# Designing a minibinder for an acyl carrier protein

The target is an acyl carrier protein from Actinomycetes.

Target sequence: MPVESRDTVVKEVTRYIQDELLNGDRSAGLTTGTPLLGWGILNSIDTARLVGFIRERFGVRVPPGHIVEKHFKNIECIADLVVALSEAGARTEPARGET

Starting minibinder sequence: SNEELREAREIVKEAVENNPELKKLPPELYKFFKDGVEMLEKDPNSVSLEDLREFFELLQDVLEYYKKKAQ

A model of the two together, with the target as the first chain:
């Protein structure tokens, strides 16, 4: 099963943040390098939602230490983390609910 | 249900506001979680049970992380 490309992860995480967490508000000028937590763009509820999205979309469970370290600084760091976790061979459990 | 949602909101609020371990976090993390509770209080209908569950798990995991790091 192919690991999602870094570019795909960047694109989809960016879209989720813009559309679902910021409600389409582009006034913040979000870029892939924009600090997310350090500048208060995402609150802690939004951050929890994002972790859930990553698990559901990419099959990756984000360890809590990575959330508080530099990995959740911006979209690029998040994408690097997702790709690295996917390549380490750990994906969402093969038997999800009905499967 | 509305009752489960109200109970979950109270649990999360108490975990942030009445937990002395939270005040031991770096100030930016303390503010991070406190701001989440303030958002919940201002717009509670925008936050689902699943959102609260994820938030509570994040809070507990961060607290455990800093407990281990402090040792």
């Amino acid at each position: 099963m192919p690991v999602e490309s870094r570019d795909t992860v960047v694109k989809e995480v960016t879209r989720y943040i813009q559309d679902e967490l910021l409600n389409g508000d582009r006034s913040a000028g979000l870029t892939t390098g924009t600090p997310l937590l350090g500048w208060g763009i995402l609150n802690s509820i939004d951050t929890a939602r994002l972790v859930g999205f990553i698990r559901e979309r990419f099959g990756v469970r984000v360890p809590p230490g990575h959330i508080v370290e530099k990995h959740f600084k911006n979209i690029e760091c998040i994408a690097d983390l997702v790709v690295a976790l996917s390549e380490a061979g750990a994906r969402t459990e093969p038997a999800r609910g009905e499967t | 249900s509305n009752e489960e949602l109200r109970e979950a909101r109270e649990i999360v609020k108490e975990a942030v506001e009445n937990n002395p371990e939270l005040k031991k976090l770096p100030p930016e993390l303390y503010k991070f979680f406190k701001d989440g509770v303030e958002m919940l209080e201002k717009d509670p209908n925008s936050v689902s049970l699943e959102d609260l569950r994820e938030f509570f798990e994040l809070l507990q995991d961060v607290l455990e992380y800093y407990k281990k790091k402090a040792q």

Every structure here is predicted, and every verdict on binding is computed from those models rather than measured.

## Around target S44, R49 and P64

Trial 1 makes the substitutions F32Y, M39T and D51E in the starting binder, our first incumbent. On binder helix 2, F32 nestles among target L37, N43, S44 and T47, with a backbone hydrogen bond to target S44, while M39 grazes target N43 and I45. On helix 3, D51 forms a salt bridge with target R49. It would seem that the trio leaves predicted affinity far lower, so the incumbent stays. The variant cannot be placed reliably on the target. An added hydroxyl might crowd position 32, or a longer acid might fit poorly at 51, but neither is tested separately.

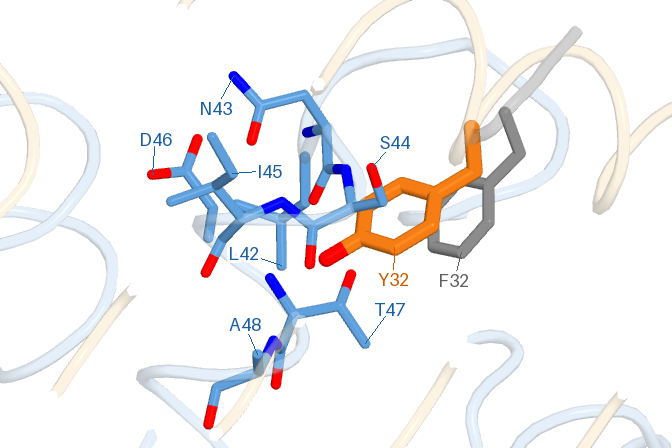
F32Y, with the variant laid onto the earlier pose near target N43, S44 and T47; the old side chain is gray, the new one orange and target residues blue. Throughout, dashed lines are the polar contacts of just the one model drawn; some don't hold up in repeat predictions, and the text doesn't count them.

Trial 2 makes only D51Q, replacing the aspartate that pairs with target R49. The computed verdict is destabilizing for binding, and the variant is dropped. Again no trustworthy pose emerges. Glutamine both removes the charge and lengthens the side chain, so this trial cannot tell us which matters.

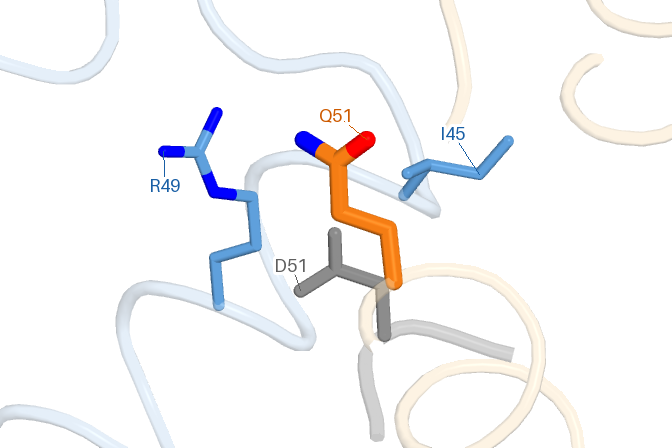
D51Q beside target I45 and R49.

Trial 3 makes L5K on binder helix 1, where the leucine has no lasting contact with the target. Taken on its own, L5K appears binding-neutral in the prediction, and the incumbent remains. The lysine also stays clear. Elsewhere, binder L40 meets target I45 and binder S46 loses its backbone hydrogen bond to target R49. Notice that contacts can shift without changing the verdict.

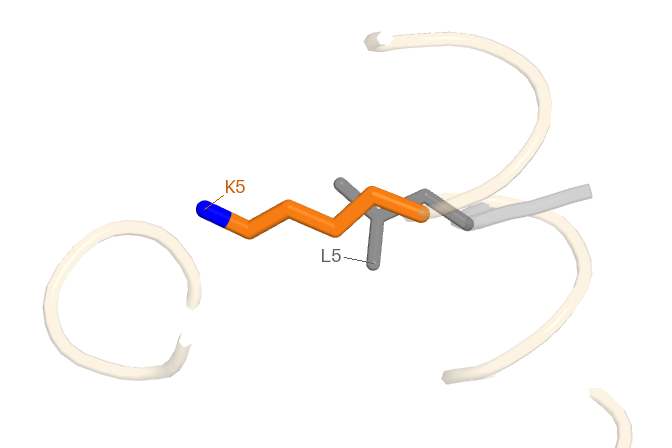
L5K, with no target residue close enough to draw.

Trial 4 makes D61T on binder helix 3, where the aspartate rests against target P64. With D61T present, the binder's grip is expected to hold, so the incumbent is unchanged. Threonine touches target P64 and G65, binder L58 reaches target T47, and binder Y65 loses target G65. The acid seems dispensable here, at least when another compact residue replaces it.

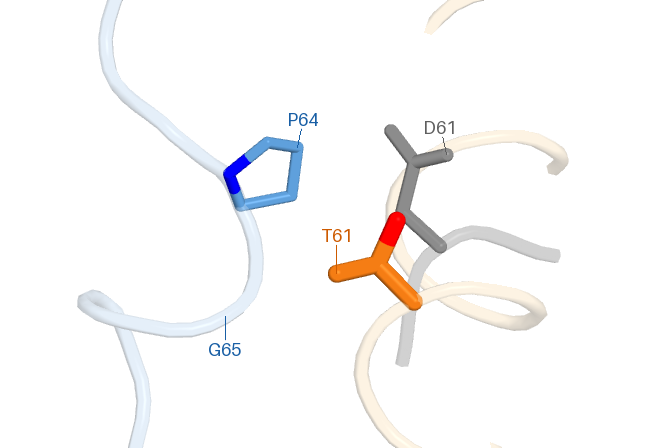
D61T beside target P64 and G65.

Trial 5 combines F32I, G36Q and D51Q. Binder F32 lies among target L37, N43, S44 and T47, G36 skims target S44 and I45, and D51 pairs with target R49. It would seem that these substitutions leave predicted affinity far lower, and none is kept. No dependable binding geometry is found. D51Q is already unfavorable alone, and the larger drop suggests a further cost from losing the ring at 32, adding bulk at 36, or both.

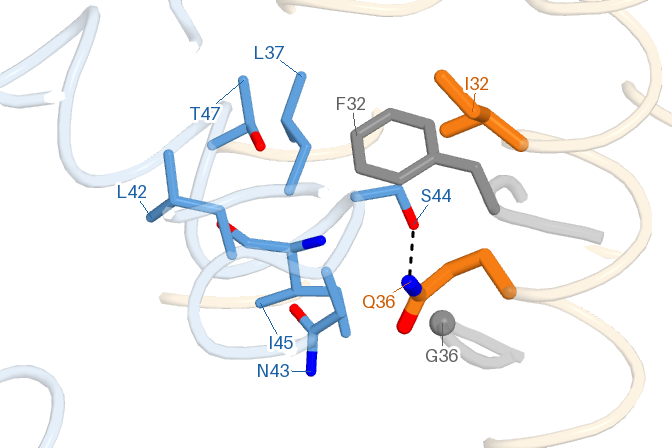
F32I and G36Q near target L37, N43, S44, I45 and T47.

## Facing target I45 and A48

Trial 6 brings N18I, G36S and E54R. Binder N18 is off the interface, G36 only brushes target S44 and I45, and E54 lies against target A48 while forming a salt bridge with target R55. The computed verdict is stabilizing for binding, and this variant becomes the incumbent.

Binder I18 stays away from the target, but S36 hydrogen-bonds to target S44 and touches target I45, and R54 forms a salt bridge with target E56. As in trial 3, binder L40 gains target I45 and binder S46 loses its bond to target R49. Serine plausibly fills a small gap while supplying a hydroxyl, and the charge reversal at 54 finds a new partner. No substitution can be credited individually.

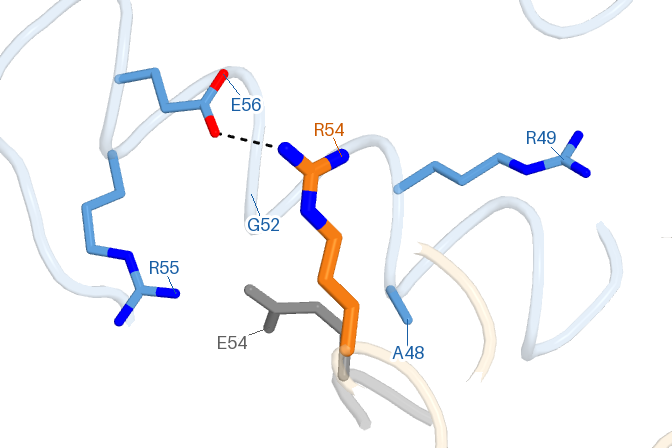
E54R among target A48, R49, R55 and E56.

Trial 7 adds L25I, D51N and R54K. Binder L25 sits in a loop clear of the target, while D51 and R54 form salt bridges with target R49 and E56, respectively. Taken together, the substitutions appear to favor binding in the prediction, and all pass into the new incumbent.

Binder I25 remains clear, N51 rests against target R49, K54 lies against target A48, and L40 slips off target I45. Both salt bridges are gone, so neither looks essential, although the contacts do not explain the gain. Asparagine keeps aspartate's length, whereas glutamine and glutamate are a carbon longer. Size may therefore matter more than charge at position 51.

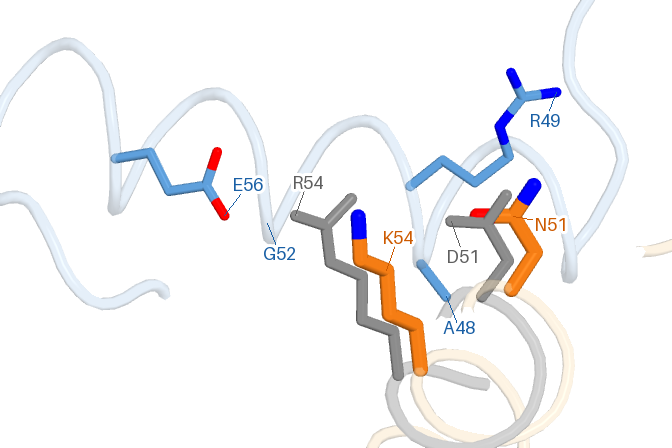
R54K and D51N near target A48, R49 and E56.

## Behind and beside the contact face

Trial 8 makes N19L on binder helix 1, at a position with no persistent target contact. With N19L present, the binder's hold is expected to tighten, and the variant takes over as incumbent. The leucine does not reach the target either. Binder L40 regains target I45, while binder S36 loses a hydrogen bond to the backbone of target S44. Leucine favors helices more than asparagine does, so it may steady the binder's fold and act indirectly.

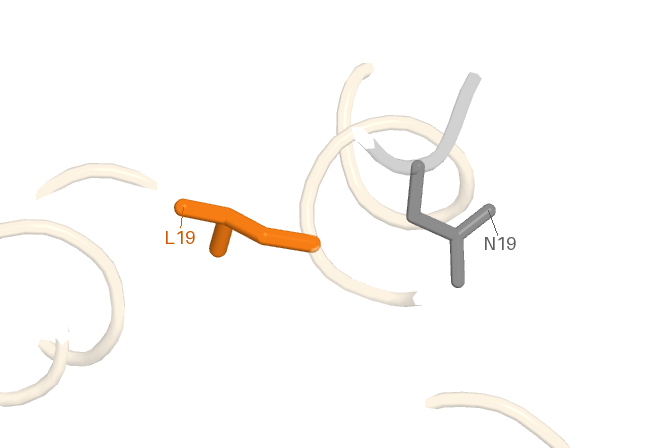
N19L, with no target residue in drawing range.

Trial 9 makes E3R and E7M on binder helix 1 and N45Q in a loop, all away from the target. It would seem that they leave predicted affinity where it was, so the incumbent stands. The replacements make no regular contacts either, and these acids probably lie too far away for their loss to matter.

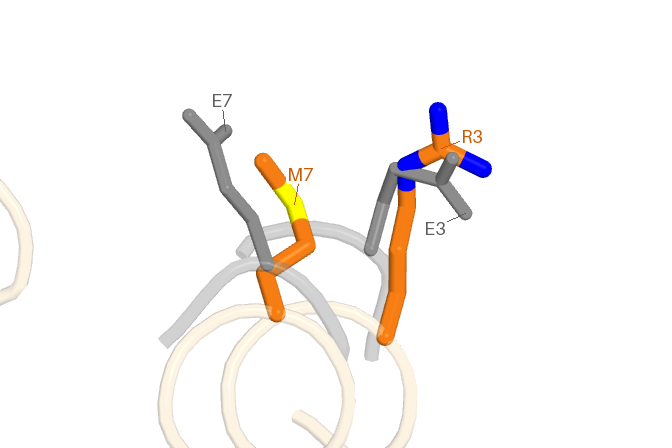
E3R and E7M, with no target residue near enough to show.

Trial 10 repeats E3R and N45Q, now with K31N on binder helix 2. None of the original residues engages the target. The computed verdict is neutral for binding, and nothing is carried forward. The new residues are equally uninvolved. Although position 31 neighbors binder F32, a helix turns about 100 degrees per residue, so it likely points elsewhere.

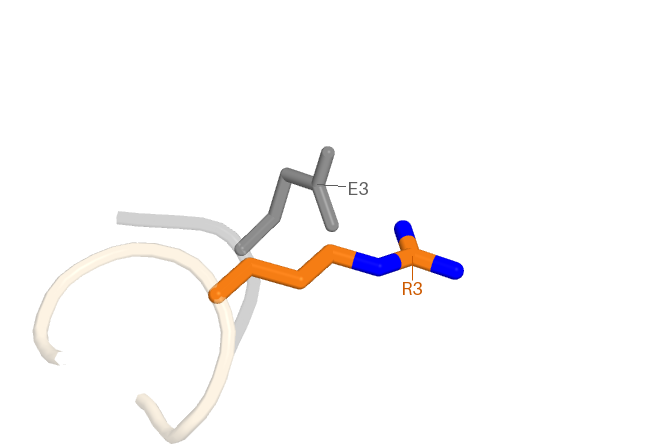
E3R, with no target residue close enough to appear.

Trial 11 makes A15S on binder helix 1 with L63Y and K68A on helix 3, again at positions without sustained target contact. As a group, they appear to disfavor binding in the prediction, and are discarded. None gains a contact, so the interface offers no explanation. A more polar residue at 15 or a bulkier one at 63 might disturb the binder's own packing.

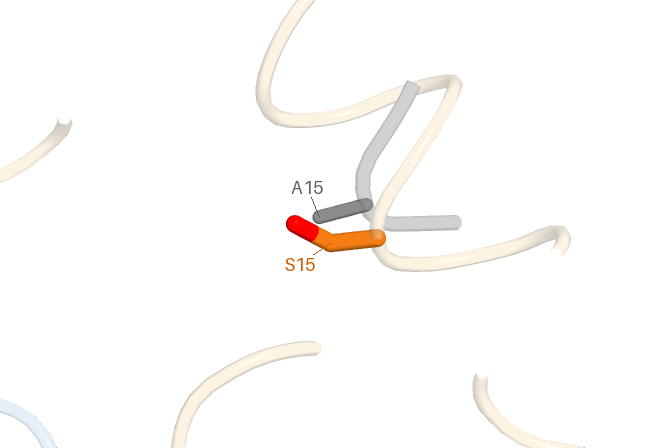
A15S, with no target residue within drawing distance.

Trial 12 restores starting residues through L19N, S36G and K54E. Binder L19 is off the interface, S36 hydrogen-bonds to target S44 and touches target I45, and K54 lies against target A48. With these reversions present, the binder's hold is expected to loosen greatly, so the incumbent is retained.

Binder N19 makes no contact, G36 merely grazes its neighbors, and E54 touches target A48 without recovering its original salt bridge. Binder L40 also loses target I45, and binder L58 loses target T47. The result supports the value of L19, S36 and K54 as a set, though only position 19 has been tested alone.

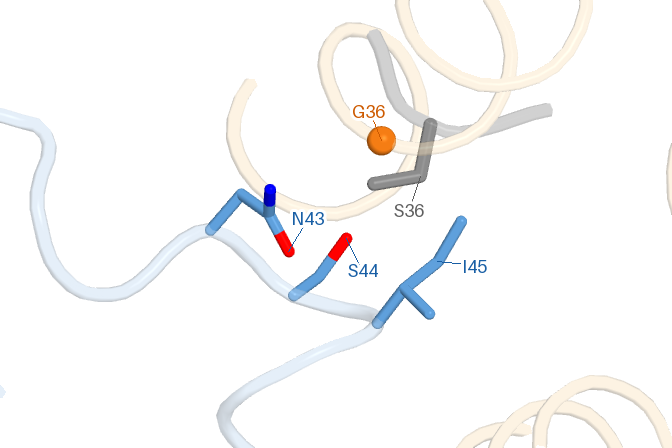
S36G beside target N43, S44 and I45.

Trial 13 makes E10K on binder helix 1, replacing a glutamate that stays clear of the target. It would seem that E10K leaves predicted affinity unchanged, and it is not adopted. Lysine finds no partner either, which is probably why the charge reversal goes unnoticed.

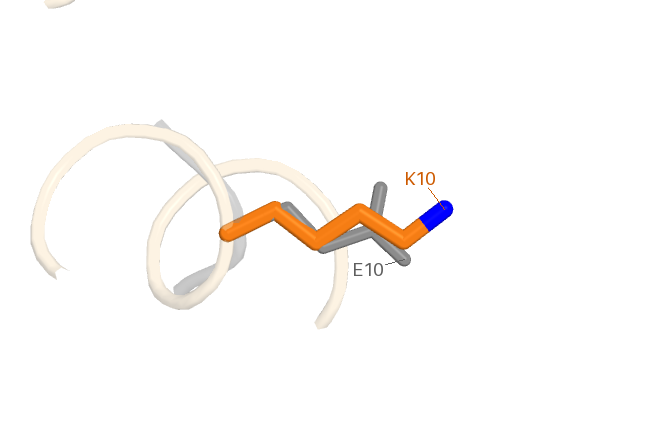
E10K, with no target residue near enough to draw.

Trial 14 tests E7M alone, at another binder glutamate outside the interface. The computed verdict is neutral for binding, and the incumbent continues. Methionine remains out of contact, consistent with trial 9: a hydrophobic residue seems to offer little with no target surface to cover.

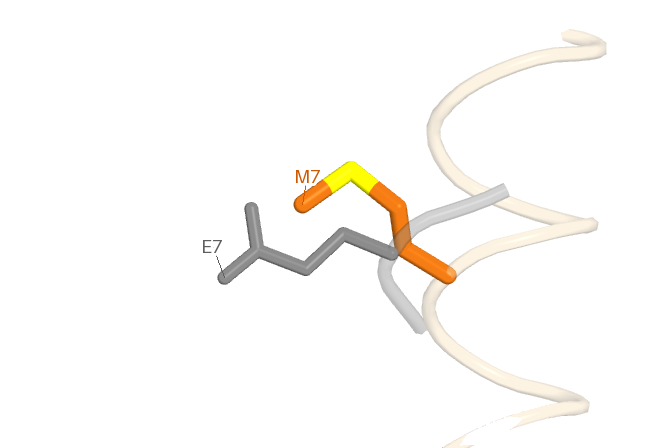
E7M, with no target residue close enough to show.

## The contact face of helices 2 and 3

Trial 15 combines F33R, F55W and V62I. Binder F33 touches target S44, F55 covers target S44 and I45, and V62 meets target P64. Taken together, these substitutions appear to disfavor binding in the prediction, and the incumbent stays.

Each replacement keeps those neighbors, and binder W55 adds a hydrogen bond to target S44. Binder L29 gains target V68, and binder F32 gains target L42. However, F32 loses its backbone bond to target S44, binder L58 loses target T47, and binder D61 loses target P64. Larger side chains may be nudging a snug interface out of register, but the cause is not isolated.

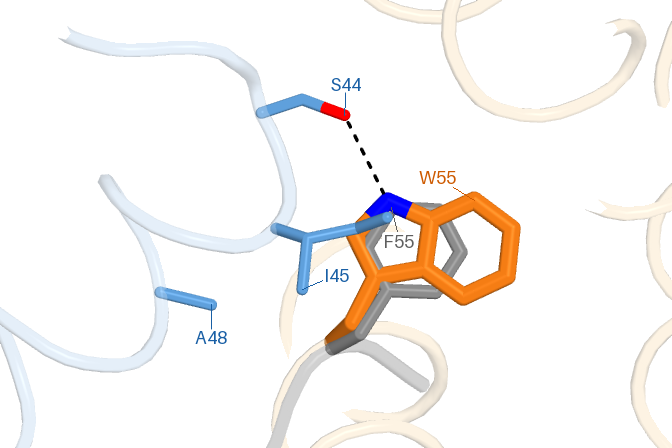
F55W near target S44, I45 and A48.

Trial 16 makes F32I alone, replacing the binder ring that sits among target L37, N43, S44 and T47. With F32I present, the binder's hold is expected to loosen greatly, and the substitution is rejected. Isoleucine keeps target L37 and S44, including the backbone hydrogen bond, but loses target N43 and T47. Being hydrophobic is apparently not enough, since a short, branched side chain cannot span the surface that a flat ring covers.

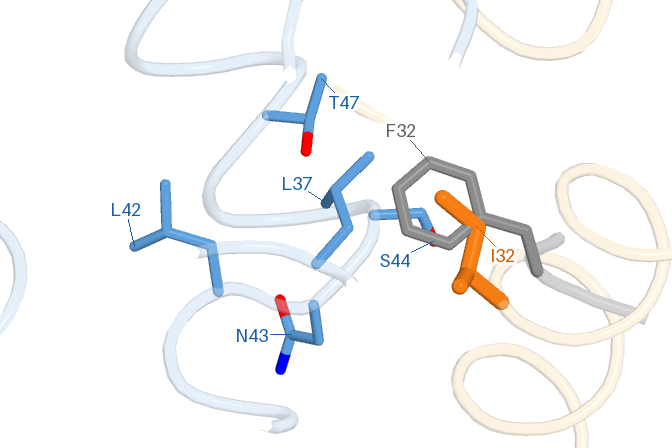
F32I among target L37, L42, N43, S44 and T47.

Trial 17 makes D61Y, where the binder's aspartate rests against target P64. It would seem that D61Y leaves predicted affinity lower, so the incumbent is kept. Yet tyrosine touches target R61, P63 and P64, and hydrogen-bonds to target R61 and the backbone of target V62. The contacts do not explain the decline. Since threonine is tolerated in trial 4, the ring's bulk may carry a cost.

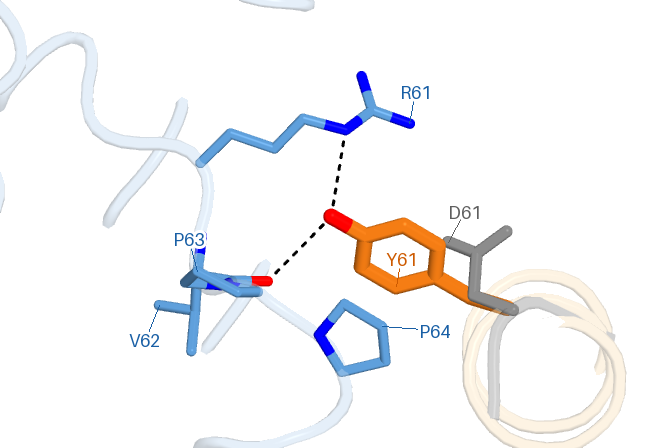
D61Y beside target R61, V62, P63 and P64.

Trial 18 makes L29D, L40V and L58V. Binder L29 grazes target I67, L40 leans on target I45, and L58 spans target T47, A48 and I67. The computed verdict is destabilizing for binding, and the variant is set aside.

Binder D29 touches target V68 and hydrogen-bonds to the backbone of target E69, and binder S36 regains its bond to the backbone of target S44. But binder V40 hardly reaches target I45, and binder V58 loses target T47. The thinner packing from shorter side chains plausibly outweighs the new polar contacts, though the acid at 29 could also contribute.

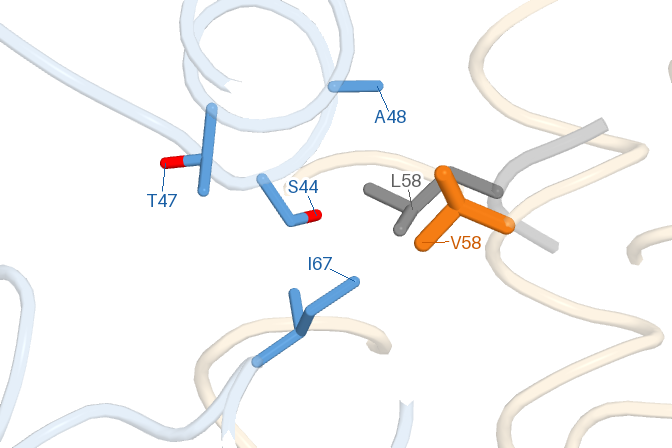
L58V near target S44, T47, A48 and I67.

## The whole interface

The best design overall is the incumbent from trial 8, carrying N18I, N19L, L25I, G36S, D51N and E54K. It has a confidently modelled interface and is predicted to bind far better than the starting design.

Final sequence: SNEELREAREIVKEAVEILPELKKIPPELYKFFKDSVEMLEKDPNSVSLENLRKFFELLQDVLEYYKKKAQ

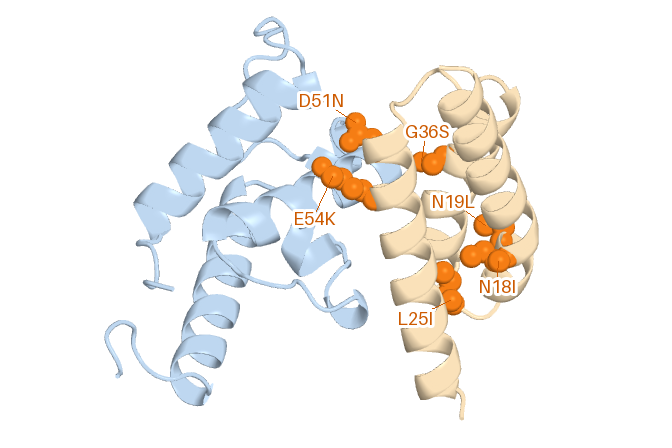
The final complex, with the target pale blue, the binder pale orange and side chains that differ from the start as orange spheres.

## What this target wants from a binder

The predictions favor close packing around target S44 and I45. The clearest requirement is phenylalanine at binder position 32, spanning target L37, N43, S44 and T47. Binder F33, F55, L40 and V47 complete this patch, and a small hydroxyl-bearing residue at 36 hydrogen-bonds to target S44, although its benefit is seen only alongside other substitutions.

Along binder helix 3, they favor short, polar asparagine at 51 against target R49, lysine at 54 over target A48, and leucine at 58 reaching target T47, A48 and I67. Binder V62, Y65 and a compact residue at 61 cover target P64. Behind the interface, leucine at 19 is favored, perhaps for supporting the fold, while the tested changes at binder positions 3, 5, 7, 10, 31 and 45 make little difference.

The predictions argue against isoleucine at binder position 32, glutamine at 51 and tyrosine at 61. With less certainty, since these changes come in groups, they also discourage enlarging 33, 55 and 62, shortening the leucines at 40 and 58, and altering 15, 63 and 68 together. Throughout, a well-fitted side chain seems to count for more than an extra hydrogen bond or salt bridge.